Reshaping a nanobody against a Ras association domain-containing protein

The target is a Ras association domain-containing protein from Obtectomera, a group of moths and butterflies, and this sequence may be just one domain of it. The site is a patch of strands and loops where aromatic and aliphatic side chains lie beside charged ones.

Target sequence: MIVRVWCESGAGWAPTHVPVTPHTSCRDVLDCCREPGDEPCLLFSVHPTHGVHVLRDTELPLEVASALGPEVQFVLKYIDGEYK

Starting nanobody: QVQLVESGGGVVQPGRSLRLSCAASGFAFITLSEGWYRQAPGKQRELVASIISGAGSINYADSVKGRFTISRDNSKNTMYLQMNSLKPEDTAVYYCAKDAFSGYTGRTYWGQGTQVTVSS

Here is the predicted structure of the unmutated complex.
Amino acid sequence: MIVRVWCESGAGWAPTHVPVTPHTSCRDVLDCCREPGDEPCLLFSVHPTHGVHVLRDTELPLEVASALGPEVQFVLKYIDGEYK
Amino acid sequence: QVQLVESGGGVVQPGRSLRLSCAASGFAFITLSEGWYRQAPGKQRELVASIISGAGSINYADSVKGRFTISRDNSKNTMYLQMNSLKPEDTAVYYCAKDAFSGYTGRTYWGQGTQVTVSS
């Protein structure tokens, strides 16, 4: 299965498609999508009616997508006000 | 279409205050973050202050901490930047921005900018 993650970069936003299983964690997805390094970043779910939530490392993206439905967007954002 | 319109810029003396406004209009995408950026002549655009939804975090550039305050009035769909103790080095064009996402797009929306000039 594939989850799409909007990833922050110096030029703006780009989609990354991440292959996942039912056991893949949000930490695994975050690590797959981030730039190499130690810059703090978070994975978010964004939904038109459920709003914006920070996804914890142990949450499962396929469970989040099943619960929220097809309108959910996954977003990786660097949180210190700078990104590379 | 989403529009962001800045206002409240002007020419002021050092030590004075200004309050910038960013009014959003048009139909809304889901916003992750919003903030203020500035660009002085010959310099790169830099982050001044931001709000990240969901995380509840507010960030300030080191150069403005303690002097500037970002805030939002949800009833007016308007974001503010209160700028106190202004210095000549705060002179720049100030832009508001929003990071927004839909099923097909992820992008940053920008205002047109408002000039702030701090000089004797």

Every structure here is predicted, and effects on binding are computed from those models rather than measured. Numbering runs sequentially along each chain, without an antibody scheme.

In the starting model, all three of the binder's recognition loops, CDR1 to CDR3, reach the target, gathering around its Trp13, Phe44, Val75 and Lys77. Each variant makes one substitution in the best design so far and is compared with it.

What happens on changing Leu32 to Asp in CDR1? Predicted binding is far weaker. The leucine rests against the target's Phe44, Val75 and Lys77, while the variant cannot be placed reliably. Putting a charge against hydrophobic side chains probably costs more than the nearby lysine could repay.

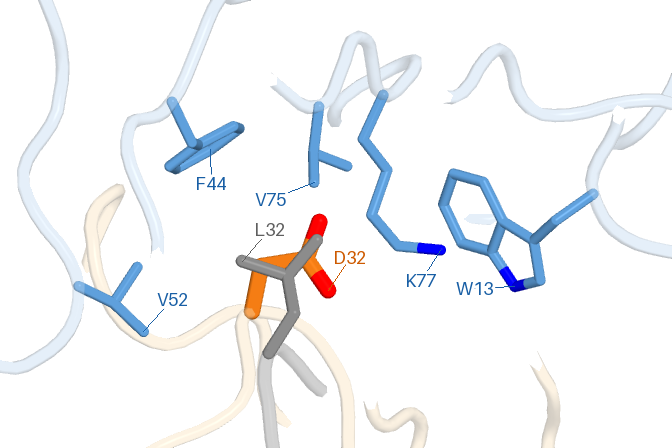
Leu32 to Asp, with the old side chain gray, the new one orange, and target residues Trp13, Phe44, Val52, Val75 and Lys77 blue. Each close-up shows one of several predicted models, with close polar atoms joined by dashes; the description keeps to bonds found in a majority of the models.

How does Ser53 to Trp in CDR2 fare? The modelled interaction is about the same, so serine stays. Serine sits against the target's Val52, and the much larger tryptophan only grazes Val52 and Phe44. The extra surface seems to find little to rest on.

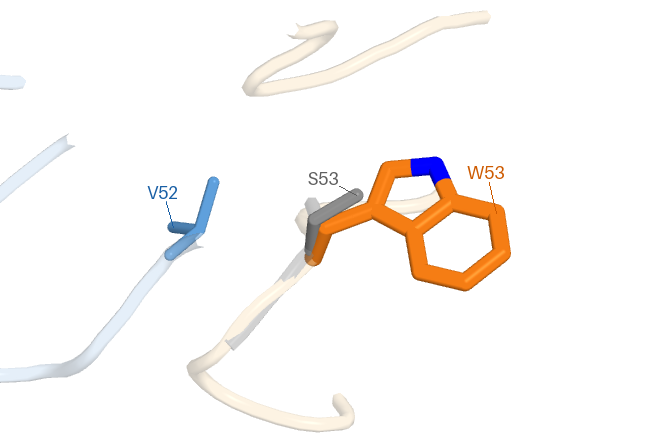
Ser53 to Trp, beside target Val52.

What about Ala55 to Trp, in the same loop? Predicted binding is stronger, and this becomes the best design so far. Alanine touches the target's Phe44, whereas tryptophan reaches Leu42, Val54 and Tyr83. The binder's Ser50, Ile52 and Ser57 also pick up Tyr83, although Ile52 leaves target Ile79. The broad ring plausibly covers hydrophobic surface that a methyl group cannot reach.

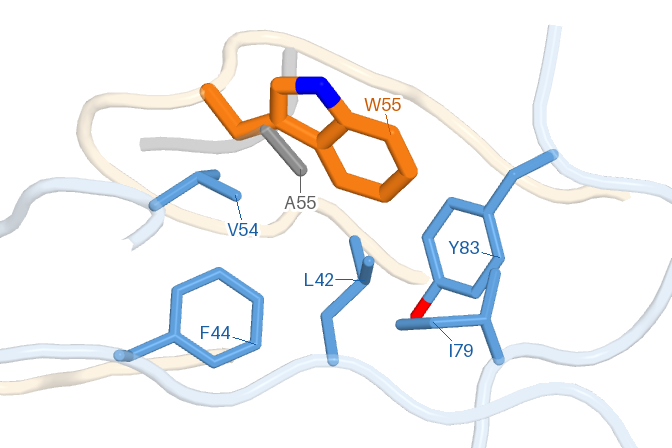
Ala55 to Trp, among target Leu42, Phe44, Val54, Ile79 and Tyr83.

What does Asp99 to Thr do in CDR3? The modelled interaction gets much weaker. Aspartate lies against the target's Trp13 and forms a salt bridge with Lys77, despite the like charge of Glu8 nearby. With threonine, no dependable complex emerges, suggesting that the salt bridge is worth more than relief from that repulsion.

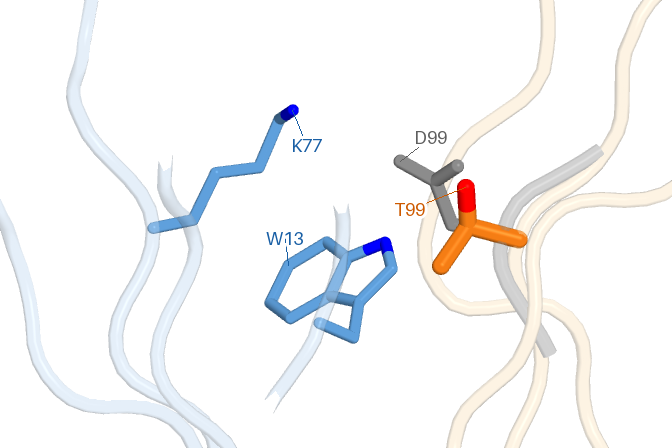
Asp99 to Thr, laid onto the earlier design's pose, with target Trp13 and Lys77.

Does Ile30 to Leu in CDR1 make a difference? It is predicted to be harmless but no improvement, and isoleucine remains. Both isomers meet the target's Val46, His47 and Pro48, though leucine gives up Gly51 and Val52. This patch appears to accept either hydrophobic shape.

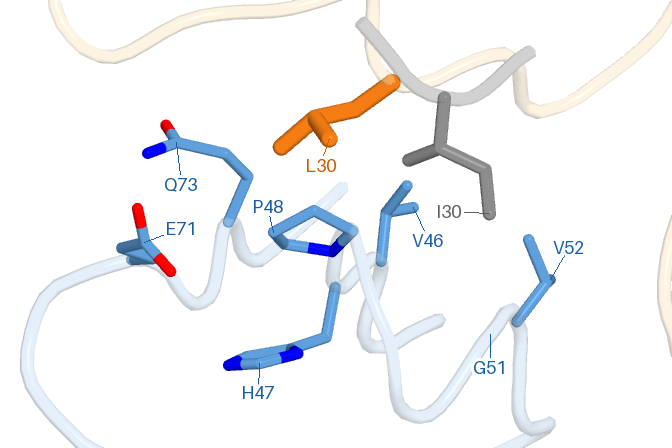
Ile30 to Leu, with target residues including Val46, His47, Pro48, Gly51 and Val52.

What comes of Ile58 to Gln in CDR2? Predicted binding hardly moves, and the substitution is not kept. Isoleucine's backbone hydrogen-bonds to that of target Lys84, while glutamine only brushes Glu82, Tyr83 and Lys84. A new hydrogen bond from binder Asn59 to the backbone of target Glu82 may offset the loss.

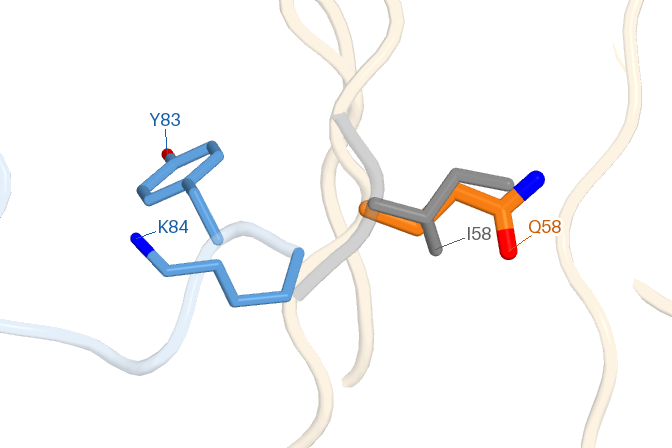
Ile58 to Gln, near target Tyr83 and Lys84.

How does the design respond to Gly106 to Pro in CDR3? The modelled interaction gets stronger, and proline is carried forward. Glycine scarcely reaches the target's Trp6 and Trp13, but proline nestles against both. Its ring suits aromatic faces and may also steady the loop.

The pose shifts too, so the gain may not be purely local. Binder Leu32 trades target Val75 for Trp13, and the framework's Tyr37 and Leu47 meet target Lys84 and Gly81, respectively. Binder Ser50 and Ile52 let go of target Tyr83.

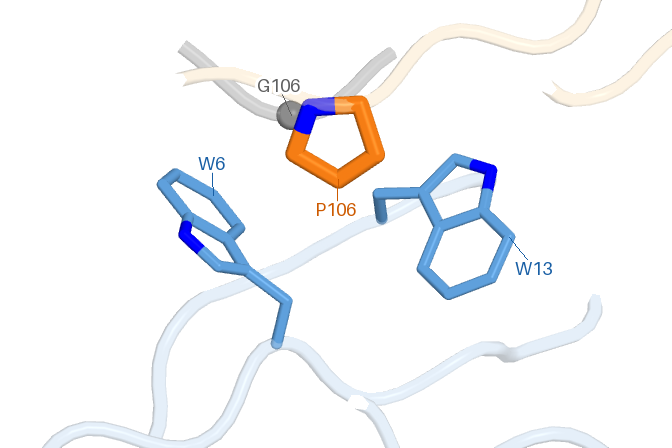
Gly106 to Pro, with target Trp6 and Trp13.

And Arg107 to Leu, next door? This is predicted to be harmful, so arginine stays. Either side chain only skims the target's Trp13. Elsewhere, binder Tyr37 and Asp99 lose their contacts with target Lys84, and binder Leu47 parts from target Gly81, which points to an indirect effect on how the nanobody sits.

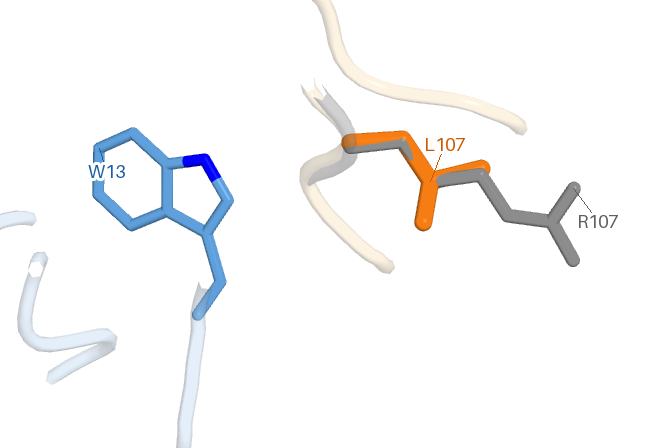
Arg107 to Leu, beside target Trp13.

What is the effect of Gly103 to Ser, also in CDR3? It is predicted to be helpful and joins the best design so far. Neither residue keeps a consistent contact with the target. Binder Thr108 gains target Lys84, while binder Tyr104 loses a backbone hydrogen bond to target Trp6 and its contact with Gln73. These changes do not clearly explain the improvement.

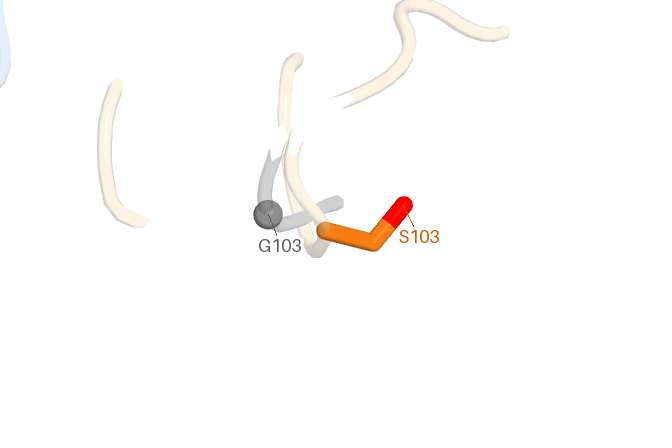
Gly103 to Ser, with no target residue near enough to draw.

How does Asp99 to Asn turn out? Predicted binding is far weaker, with no trustworthy placement of the variant. By now the aspartate forms salt bridges with the target's Lys77 and Lys84. Asparagine has nearly the same shape but no charge, so together with the threonine result, this suggests that the negative charge is what counts.

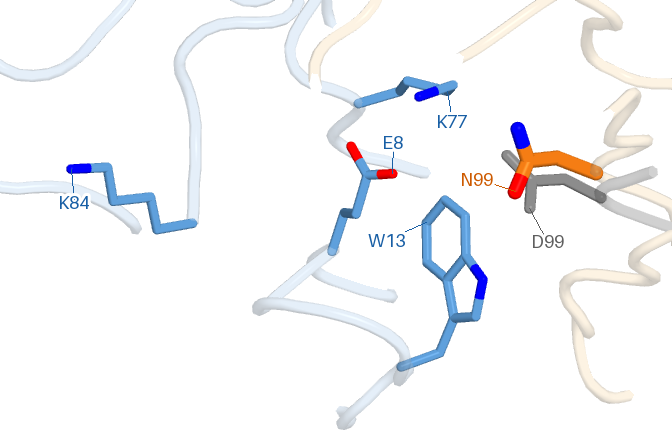
Asp99 to Asn, among target Glu8, Trp13, Lys77 and Lys84.

What follows from Ser53 to Asp in CDR2? The modelled interaction is essentially unchanged, and serine is retained. Aspartate leans on the target's Val52 just as serine does, and its charge finds no partner.

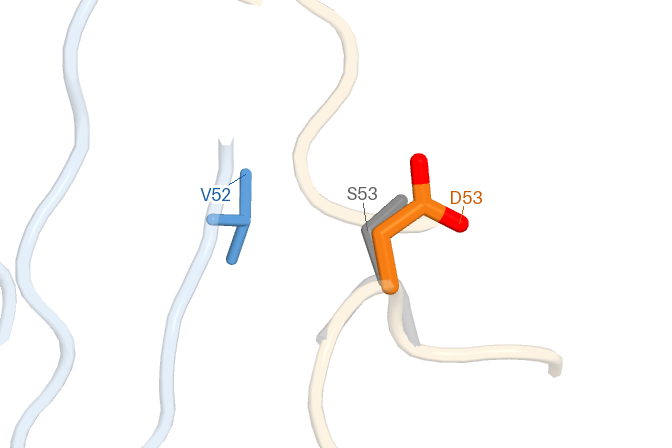
Ser53 to Asp, next to target Val52.

Does Ser33 to Gly in CDR1 matter? Predicted binding stays level, and the variant is set aside. Serine touches the target's Lys77, while glycine has no lasting contact, so that small side chain probably contributes little.

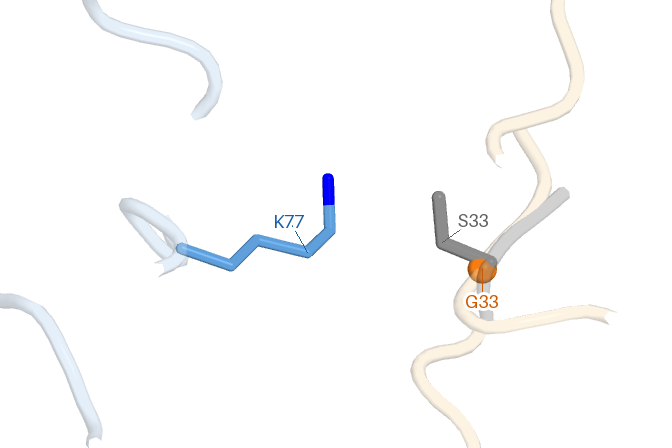
Ser33 to Gly, near target Lys77.

What happens with Thr108 to Leu in CDR3? It is predicted to be very harmful. Threonine hydrogen-bonds to the target's Trp13 and rests against Lys84, and leucine holds neither. Binder Tyr37 and Trp110 also lose Lys84, and binder Leu32 loses target Phe44. New hydrogen bonds from binder Asn59 and Asp99, to target Asp80 and Trp13 respectively, do not compensate. Threonine's small size and hydroxyl may help seat this whole region.

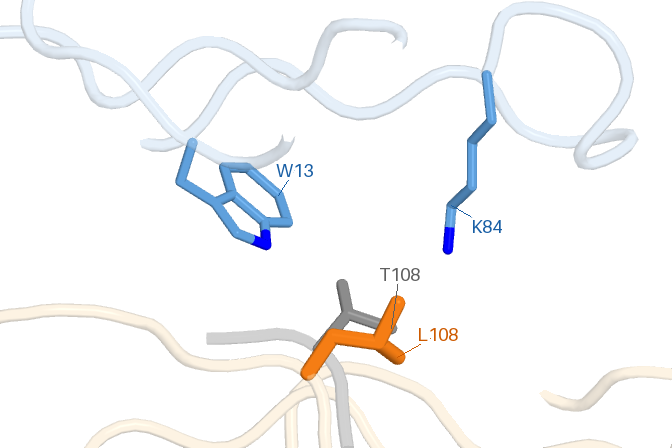
Thr108 to Leu, with target Trp13 and Lys84.

How about Thr31 to Trp in CDR1? The modelled interaction gets weaker, so threonine stays. Both residues make only glancing contact with the target's Val52, and binder Phe101 actually gains a contact with target Trp6. The contacts leave this decline unexplained.

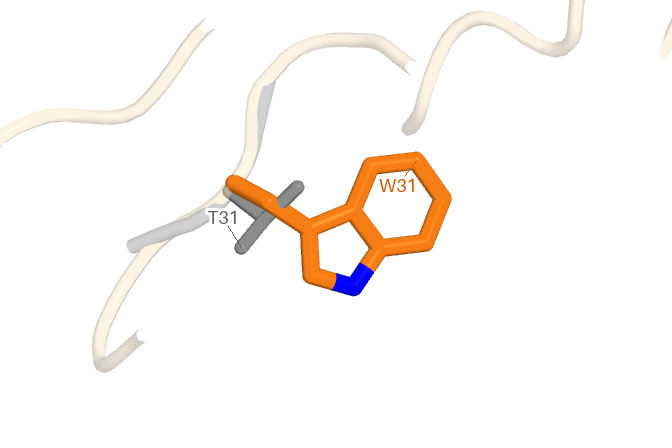
Thr31 to Trp, with no target residue within drawing distance.

Where does Ser50 to Gln in CDR2 lead? Predicted binding is much weaker. Serine just reaches the target's Ile79, and glutamine brushes Lys77, Ile79 and Asp80 without settling on any. Binder Asn59 loses its hydrogen bond to the Ile79 backbone, while binder Ile52 and Tyr37 come off target Lys77 and Lys84. The longer side chain may crowd its neighbors out of position.

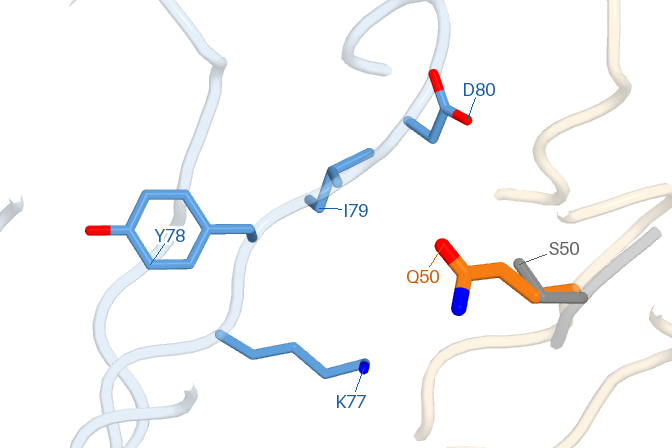
Ser50 to Gln, alongside target Lys77, Tyr78, Ile79 and Asp80.

What does Ser53 to Arg bring? The modelled interaction gets weaker, and the variant is dropped. Contact with the target's Val52 persists, but binder Tyr37, Asp99 and Thr108 all lose hold of target Lys84. Bulk alone is an unlikely cause, since tryptophan is tolerated here in an earlier design; the disturbance around Lys84 may be responsible.

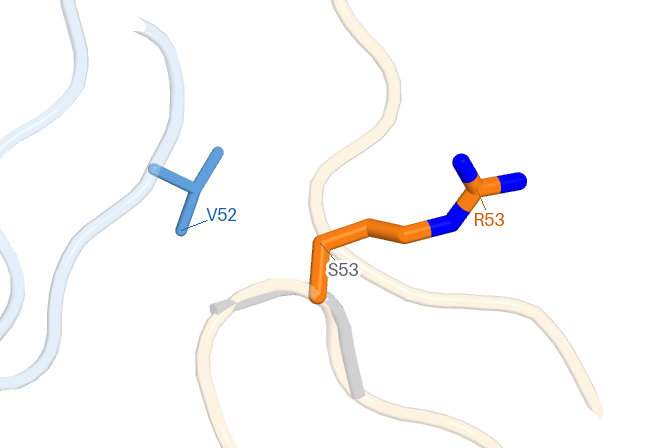
Ser53 to Arg, with target Val52.

How does Gly54 to Tyr in CDR2 play out? Predicted binding is weaker, so glycine remains. Glycine lightly touches the target's Val52 and Val54, while tyrosine presses against those as well as Phe44 and His53. Other contacts appear, including a hydrogen bond from binder Ser33 to target Lys77. However, binder Leu32 and Ile52 both lose target Phe44, and binder Leu47 loses target Asp80. The ring may displace better packing than it supplies.

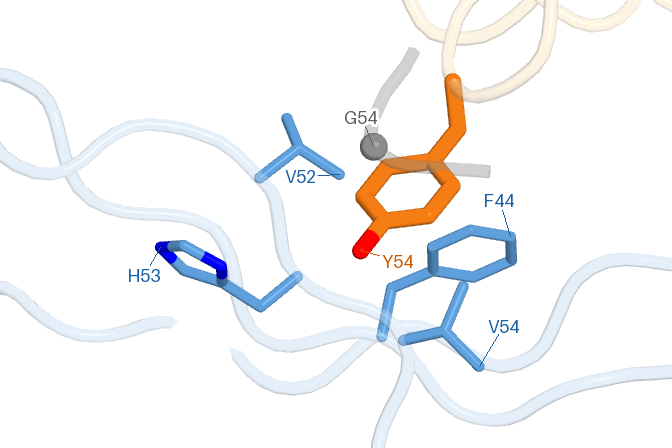
Gly54 to Tyr, among target Phe44, Val52, His53 and Val54.

What results from Ser53 to Val? It is predicted to be harmful and is not adopted. Valine meets the target's Val52, as serine and the tolerated aspartate do, so the contacts offer no reason for the difference.

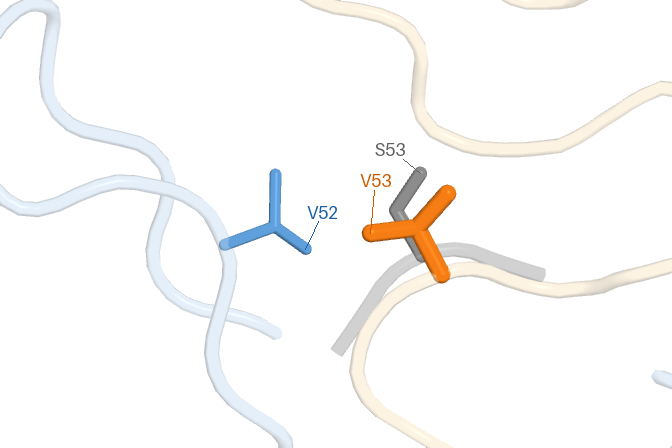
Ser53 to Val, beside target Val52.

The best design overall combines Ala55 to Trp, Gly106 to Pro and Gly103 to Ser. Its predicted binding is far stronger than that of the starting nanobody, and its interface is modelled with confidence.

Final sequence: QVQLVESGGGVVQPGRSLRLSCAASGFAFITLSEGWYRQAPGKQRELVASIISGWGSINYADSVKGRFTISRDNSKNTMYLQMNSLKPEDTAVYYCAKDAFSSYTPRTYWGQGTQVTVSS

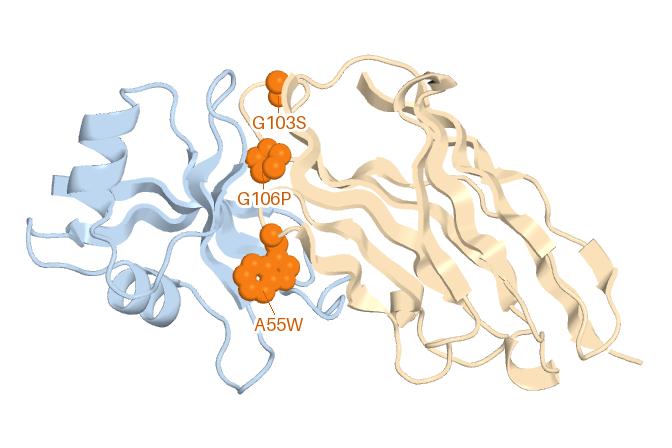
The whole final complex, with the target pale blue, the binder pale orange and the side chains that differ from the start as orange spheres.

The predictions favor a binder that combines hydrophobic coverage with well-placed polar groups. They call for a negative charge at binder position 99, facing the target's Lys77 and Lys84, and a threonine at 108 to hydrogen-bond with target Trp13. They also favor a hydrophobic residue at 32 against target Phe44, a large aromatic at 55 over target Leu42 and Val54, and proline at 106 against target Trp6 and Trp13. Isoleucine or leucine serves at binder position 30, and serine is preferred to glycine at 103 for unclear reasons. The binder's Ile52, Asn59 and Phe101 also line the interface, though no variant tests them.

On the binder, the models argue against neutralizing Asp99, putting aspartate at 32 or leucine at 107 or 108, and adding bulk at 31, 50 or 54. Position 53 gains nothing from the replacements tried and does worse with arginine or valine. Several variants with weaker predicted binding lose contacts around the target's Phe44 or Lys84, so a new side chain is best judged by what it disturbs as well as by what it touches.